Biochemist: A tryptophan stands out on this target, in a largely helical site rich in lysines. The protein is the chromosome partitioning protein ParB from Halobacteriovorax sp. JY17, possibly just one domain of it.

The target sequence is: MTYHQKNDKIREISLFMLSKAMGNKKEHTHSIGLNGKKYTWVVKTIWELSKDLEPFDFKVSNFSGFNEDCWFGDRFKPTINKVLEHYQKIQNANFDFPIILGEDGRIMDGIHRICKAHLEGKKTIKAVQFIKDPGPDSIEDL

The starting design is a three-helix minibinder of 90 residues: MTEKEQIRALKQQLQATSLELQKIFAEMDEYEEAAAKYGGSKDTDAEIQERASTKRQMREFNRIVAEGKDITSNKEFDKLLDRLAALMNQ

Structure prediction before any mutation:
Amino acid sequence: MTYHQKNDKIREISLFMLSKAMGNKKEHTHSIGLNGKKYTWVVKTIWELSKDLEPFDFKVSNFSGFNEDCWFGDRFKPTINKVLEHYQKIQNANFDFPIILGEDGRIMDGIHRICKAHLEGKKTIKAVQFIKDPGPDSIEDL
Amino acid sequence: MTEKEQIRALKQQLQATSLELQKIFAEMDEYEEAAAKYGGSKDTDAEIQERASTKRQMREFNRIVAEGKDITSNKEFDKLLDRLAALMNQ
Repeated sequence: MTYHQKNDKIREISLFMLSKAMGNKKEHTHSIGLNGKKYTWVVKTIWELSKDLEPFDFKVSNFSGFNEDCWFGDRFKPTINKVLEHYQKIQNANFDFPIILGEDGRIMDGIHRICKAHLEGKKTIKAVQFIKDPGPDSIEDL
Repeated sequence: MTEKEQIRALKQQLQATSLELQKIFAEMDEYEEAAAKYGGSKDTDAEIQERASTKRQMREFNRIVAEGKDITSNKEFDKLLDRLAALMNQ
């Protein structure tokens, strides 16, 4: 095996292992596109910052995102296994924890809880809402 | 560049990859802890198994790279690459 062949094989293995590990990590962020920029929040930080917000009853019928692609995008195909993973997360959703809304009403965390509530015919679920969004953890150009 | 220098550079690239993987898994462990505390989505059995499998593959990757201290010969380095390629197919 030549040096060039060894270098190519290492690059391939490294990219595979990093991609596999990063795929698991990417469910840990919330992002929006606005004015040619991508704003990203780490969901763990959103949880910590939301803990003292006052809960209210959110009407499930106010959620407009059932026809939006919030899970797959271009990186993941909606394979049967990927759909089943989300279904299991819906089944395991815990209504004791409020969903988290941004200042404009977008869902920053809690889509699986909304899905479960919808499937069960619940009219409302607990929510909290930022009066002003926390600063994003990163900003990228699109 | 000499063959020894080339092999050293490739090993350093593998070690850098190993360190980045360790950082990623540490961040995932912090996420799991926070999710339990704040009611984040519970992991599925499949996600738990995939994470555990990836951690095992990373540990084996790290062990193989560490054991490759005598990879100055082409044969030994080729065996290292074959073992790492086998991990990729698991």

What are the comparisons based on?

Structural biologist: Both the structures of the complex and the effects on binding are computed, not measured. Each variant is compared with the baseline, meaning the best design so far.

Biochemist: What does L80M do in the binder's third helix?

Structural biologist: It ranks higher and becomes the baseline. Neither leucine nor methionine here keeps steady contact with the target. Elsewhere, binder Thr54 and Gln57 gain packing against target Asn24 and Lys20, respectively, and binder Asp78 hydrogen-bonds to the backbone of target Met1. The flexible methionine may help indirectly, by letting the helices settle differently.

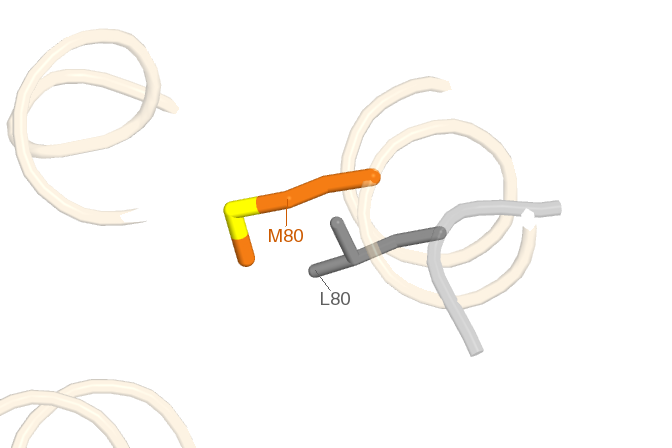
L80M, with the old side chain gray and the new one orange; target residues, blue in other close-ups, are too distant to appear. The close-ups each come from a single predicted structure, whose polar contacts are dashed; only those that persist from model to model count as bonds in the text.

Biochemist: And Y38W, in the first helix?

Structural biologist: Computed binding goes down. Binder Tyr38 lies against the target's tryptophan, Trp47, along with Glu48 and Lys51. The larger ring loses Glu48, suggesting a poorer fit, despite a new hydrogen bond from the backbone of binder Lys42 to target Lys89.

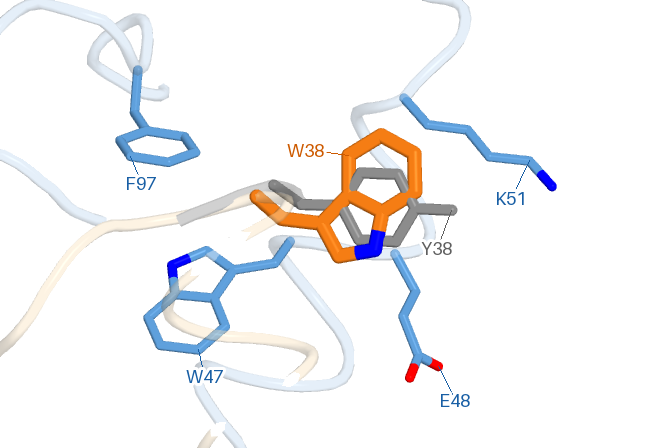
Y38W with target Trp47, Glu48, Lys51 and Phe97.

Biochemist: How does E20Q fare?

Structural biologist: It ranks about level, so the baseline stays. Either side chain rests on target Leu18 from the first helix, which suggests that the charge matters little to this contact.

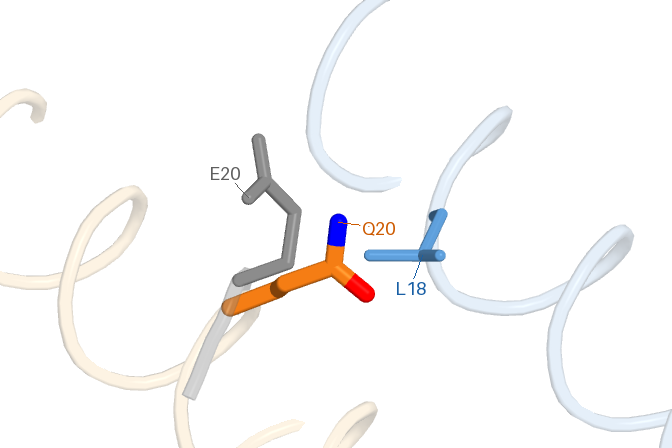
E20Q beside target Leu18.

Biochemist: What about K42T together with I48K?

Structural biologist: The pair outperforms the baseline in silico, and both edits are carried forward with L80M. In the binder's loop, Lys42 touches target His28 and Trp47 and forms a salt bridge with Asp109. Thr42 instead sits against target Lys89 and Ala93, and the backbones of binder Thr42 and Asp43 hydrogen-bond to target Asn92. Asp43 gives up its bond to target His28, and binder Met28 leaves target Ala21.

Binder position 48, in the second helix, has no steady contact either way. A reseated loop is a plausible explanation, but neither edit is tested alone.

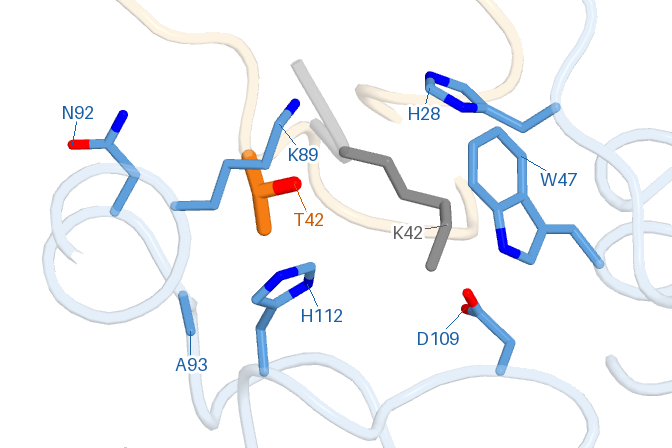
K42T among target His28, Trp47, Lys89, Asn92, Ala93 and Asp109.

Biochemist: What happens with Q13H and I24W?

Structural biologist: Predicted affinity is lower. In the first helix, binder Gln13 hydrogen-bonds to target Asn7, whereas histidine leans on target Ile10. Binder Ile24 fits against target Ala21, Met22 and Lys25. Tryptophan keeps Ala21, bonds to its backbone and reaches target Asn24, but loses Met22 and Lys25. The ring may be too bulky, though either edit could be responsible.

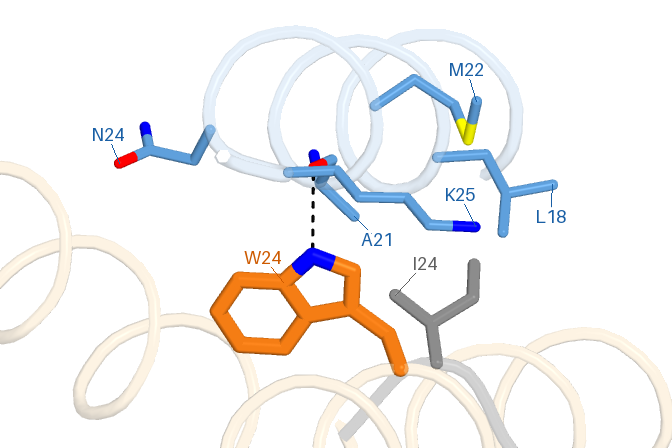
I24W with target Leu18, Ala21, Met22, Asn24 and Lys25.

Biochemist: And A34D with R51T?

Structural biologist: That variant ranks lower. Binder Ala34, in the first helix, touches target Lys44. Aspartate adds a salt bridge to it, as does binder Glu30, and also meets target Trp47, but it lies near the negative charge of target Glu48. Repulsion may outweigh the gains. Position 51, in the binder's second helix, only grazes the target before and after, though its edit may contribute too.

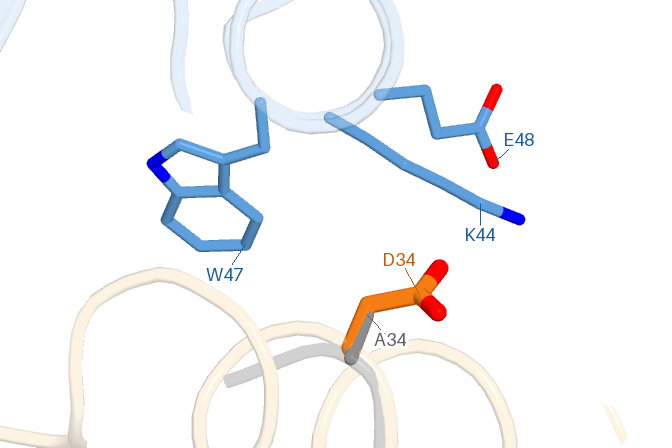
A34D with target Lys44, Trp47 and Glu48.

Biochemist: What do D45P and R51G do in the second helix?

Structural biologist: Together they are predicted to weaken binding. The backbone of binder Asp45 hydrogen-bonds to target Gln88, while proline, which has no amide hydrogen, loses that bond and only brushes target Asn92. Binder Thr44 also loses contact with target Lys89. Position 51 still grazes target Asn24, but glycine could loosen the binder's helix, so the cause may be shared.

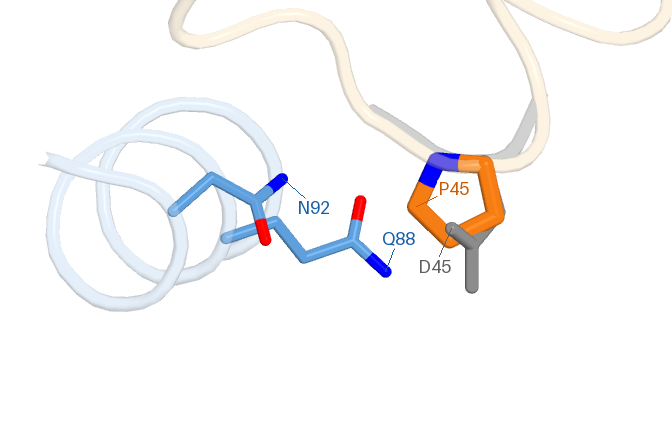
D45P near target Gln88 and Asn92.

Biochemist: How about Y31W with E50D?

Structural biologist: Computed binding hardly moves, and neither edit is kept. Both rings at binder position 31 lie against target His28 and Trp47, although tryptophan loses the hydrogen bond to His28. Binder Asp50 preserves the salt bridge to target Lys20 and adds a hydrogen bond to Asn24. These conservative edits may each be tolerated, or their effects may cancel.

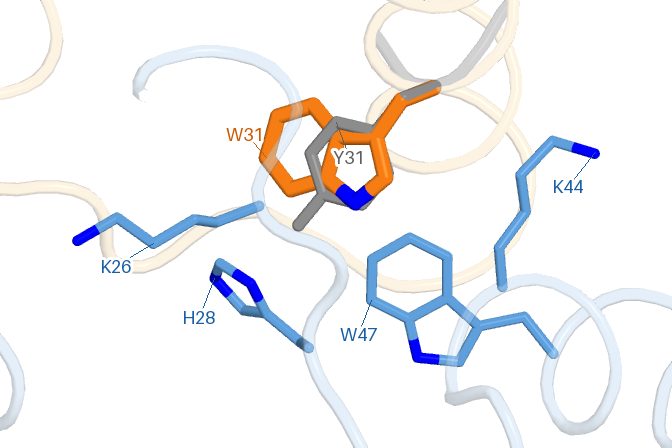
Y31W with target Lys26, His28, Lys44 and Trp47.

Biochemist: What does T44E do in the loop?

Structural biologist: Predicted affinity is far lower. Binder Thr44 nestles among target Glu85, Gln88 and Lys89. Glutamate loses Lys89 and brings a negative charge close to Glu85, while the backbone bond from binder Asp45 to target Gln88 disappears. Repulsion and extra length probably unseat this stretch of the binder.

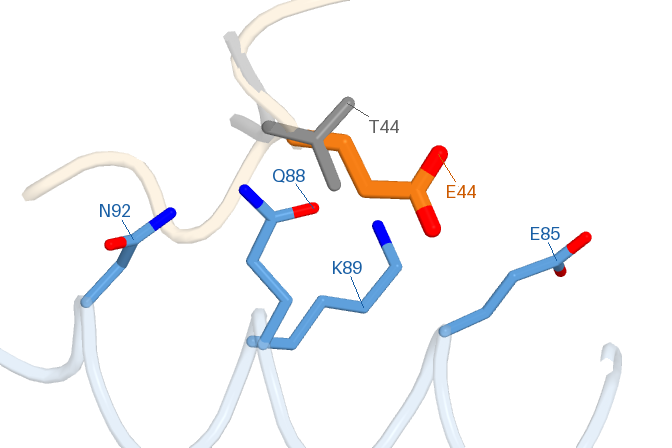
T44E among target Glu85, Gln88, Lys89 and Asn92.

Biochemist: And F25H?

Structural biologist: It ranks about the same and is not adopted. Neither ring at this first-helix position has a lasting target contact, which may explain the indifference.

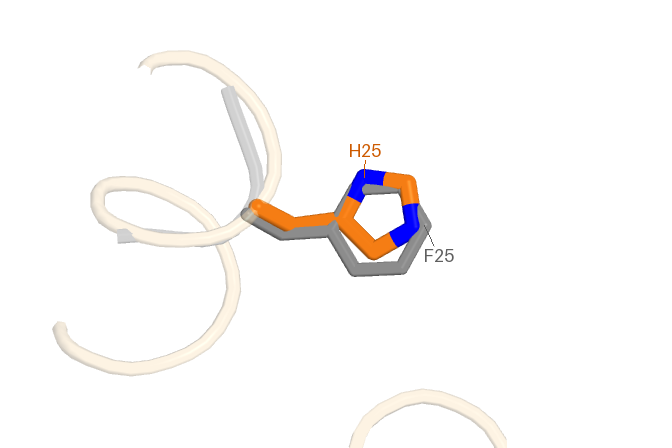
F25H, with no target residue near enough to draw.

Biochemist: What comes of A35V plus E47H?

Structural biologist: Computed binding goes down sharply. Alanine and valine at binder position 35 both touch target Trp47. In the second helix, binder Glu47 forms a salt bridge with target Lys89, despite lying near target Glu85. Histidine loses the bridge and only skims target Lys26 and Glu85. That loss could be costly, but so could a branched valine, less suited to helices, beside the tryptophan.

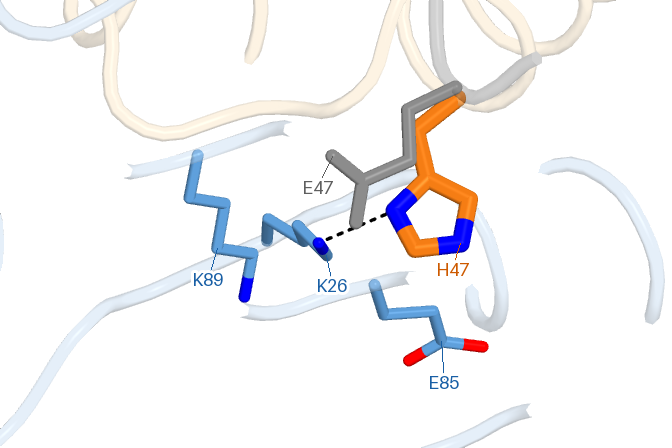
E47H with target Lys26, Glu85 and Lys89.

Biochemist: How do L14Q and A34G compare with the baseline?

Structural biologist: The pair underperforms in silico. Binder Gln14 still meets target Ile10, but offers a polar amide where leucine offers hydrocarbon. Binder Gly34 loses alanine's contact with target Lys44 and scarcely reaches Trp47. Poorer hydrophobic packing or a floppier first helix could account for the result.

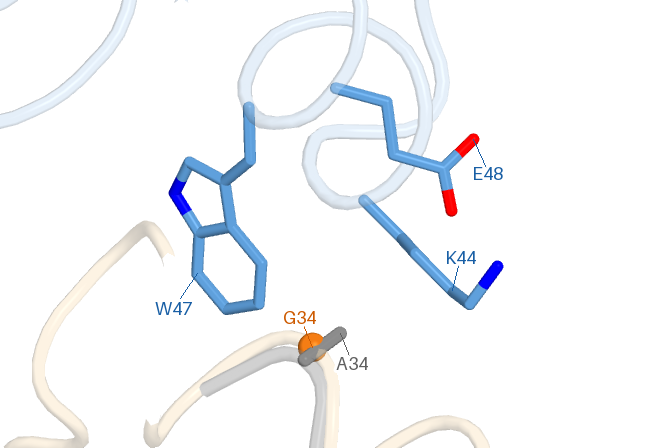
A34G near target Lys44, Trp47 and Glu48.

Biochemist: What about L19E?

Structural biologist: Predicted affinity is essentially unchanged, so leucine stays. This first-helix position makes no steady target contact with either residue, so the new charge presumably has little to act on.

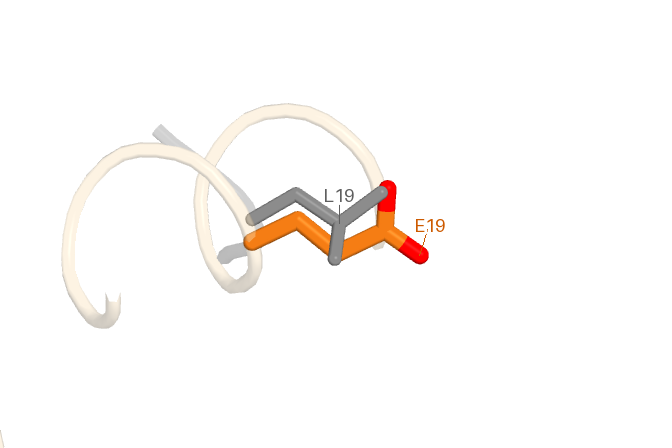
L19E, with no target residue within drawing range.

Biochemist: And Y38Q?

Structural biologist: It is predicted to weaken binding. Glutamine retains target Trp47 but loses tyrosine's contacts with Glu48 and Lys51. Since tryptophan also ranks lower here, this patch seems to favor the particular size and shape of tyrosine.

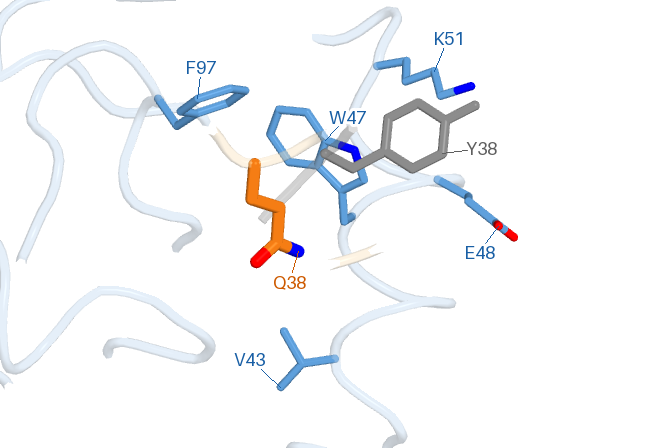
Y38Q with target Val43, Trp47, Glu48, Lys51 and Phe97.

Biochemist: What happens when Q13M accompanies T42E?

Structural biologist: The variant ranks level with the baseline, which stays. Binder Met13 trades the hydrogen bond to target Asn7 for packing against Asn7, Ile10 and Arg11. Binder Glu42 keeps target Lys89 and Ala93 and loses the backbone bond to Asn92, while gaining a hydrogen bond to target His112 and a salt bridge to Arg113. Gains and losses may balance.

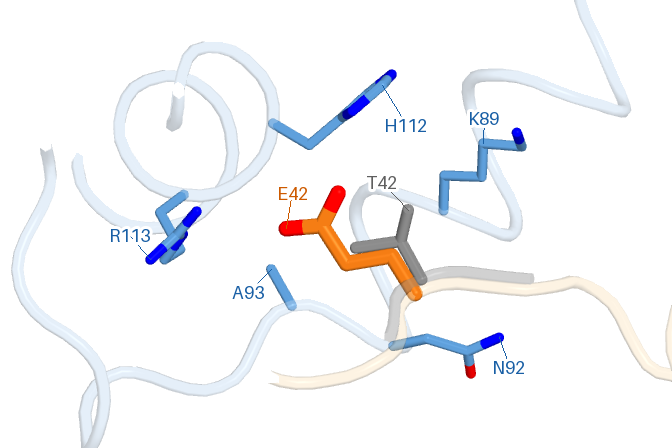
T42E among target Lys89, Asn92, Ala93, His112 and Arg113.

Biochemist: And I7V?

Structural biologist: Computed binding holds steady, and the edit is not kept. Neither residue engages the target consistently from this spot in the first helix. In the third helix, binder Asn74 gains a hydrogen bond to target Lys6, binder Asp78 loses its bond to target Met1, and binder Leu81 shifts from target Ile10 to Ile13, with no evident net effect.

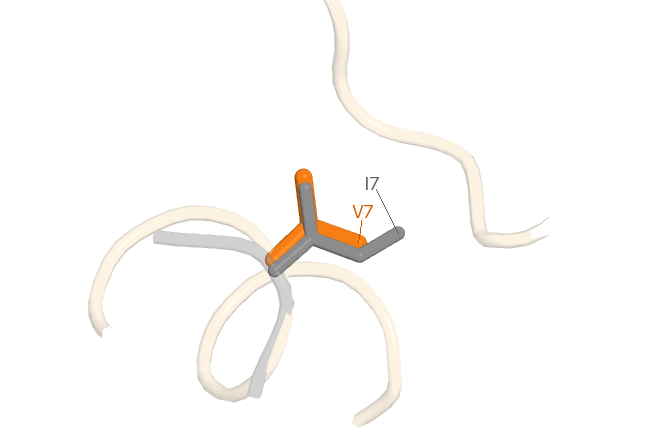
I7V, with no target residue close enough to show.

Biochemist: Which design comes out best overall?

Structural biologist: The one carrying L80M, K42T and I48K. It ranks far higher than the start, and its interface is predicted with confidence.

Its sequence is: MTEKEQIRALKQQLQATSLELQKIFAEMDEYEEAAAKYGGSTDTDAEKQERASTKRQMREFNRIVAEGKDITSNKEFDKMLDRLAALMNQ

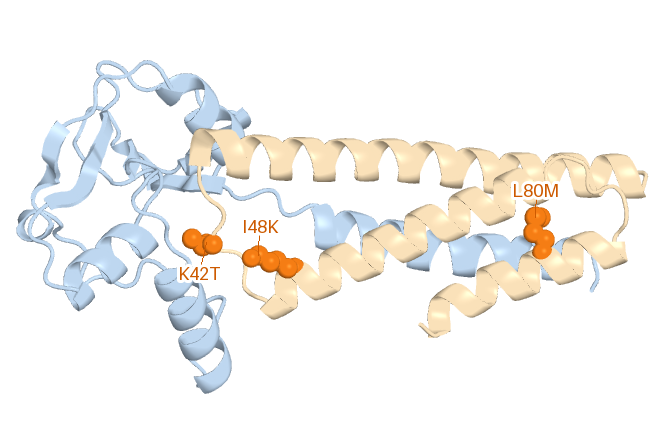
The whole final complex, with the target pale blue, the binder pale orange and the side chains changed by L80M, K42T and I48K as orange spheres.

Biochemist: So what does this target want from a binder?

Structural biologist: The predictions favor a hydrophobic face against target Ile10, Ile13, Met17, Leu18 and Ala21, supplied by binder Leu10, Leu14, Leu21, Ile24, Phe61, Leu81, Leu84 and Met88. Around it, binder Glu27, Glu47, Glu50, Asp78 and Asp82 pair with target lysines. Most of those roles rest on the modelled structure alone.

Near target Trp47, the predictions favor tyrosine at binder position 38 and, less certainly, an aromatic ring at 31 and alanines at 34 and 35. The binder's loop does best with a compact threonine at 44 and nearby backbone hydrogen bonds to target Gln88 and Asn92. Binder Thr42 is favored together with Lys48, though glutamate at 42 appears tolerable, and Met80 seems to help without steadily touching the target.

The clearest things to avoid are glutamate at binder position 44, beside target Glu85, and tryptophan or glutamine at binder position 38. From paired edits only, the predictions also caution against losing the binder's acid at 47 or arginine at 51, and against bulk at 24, a polar residue at 14, aspartate or glycine at 34, valine at 35 and proline at 45.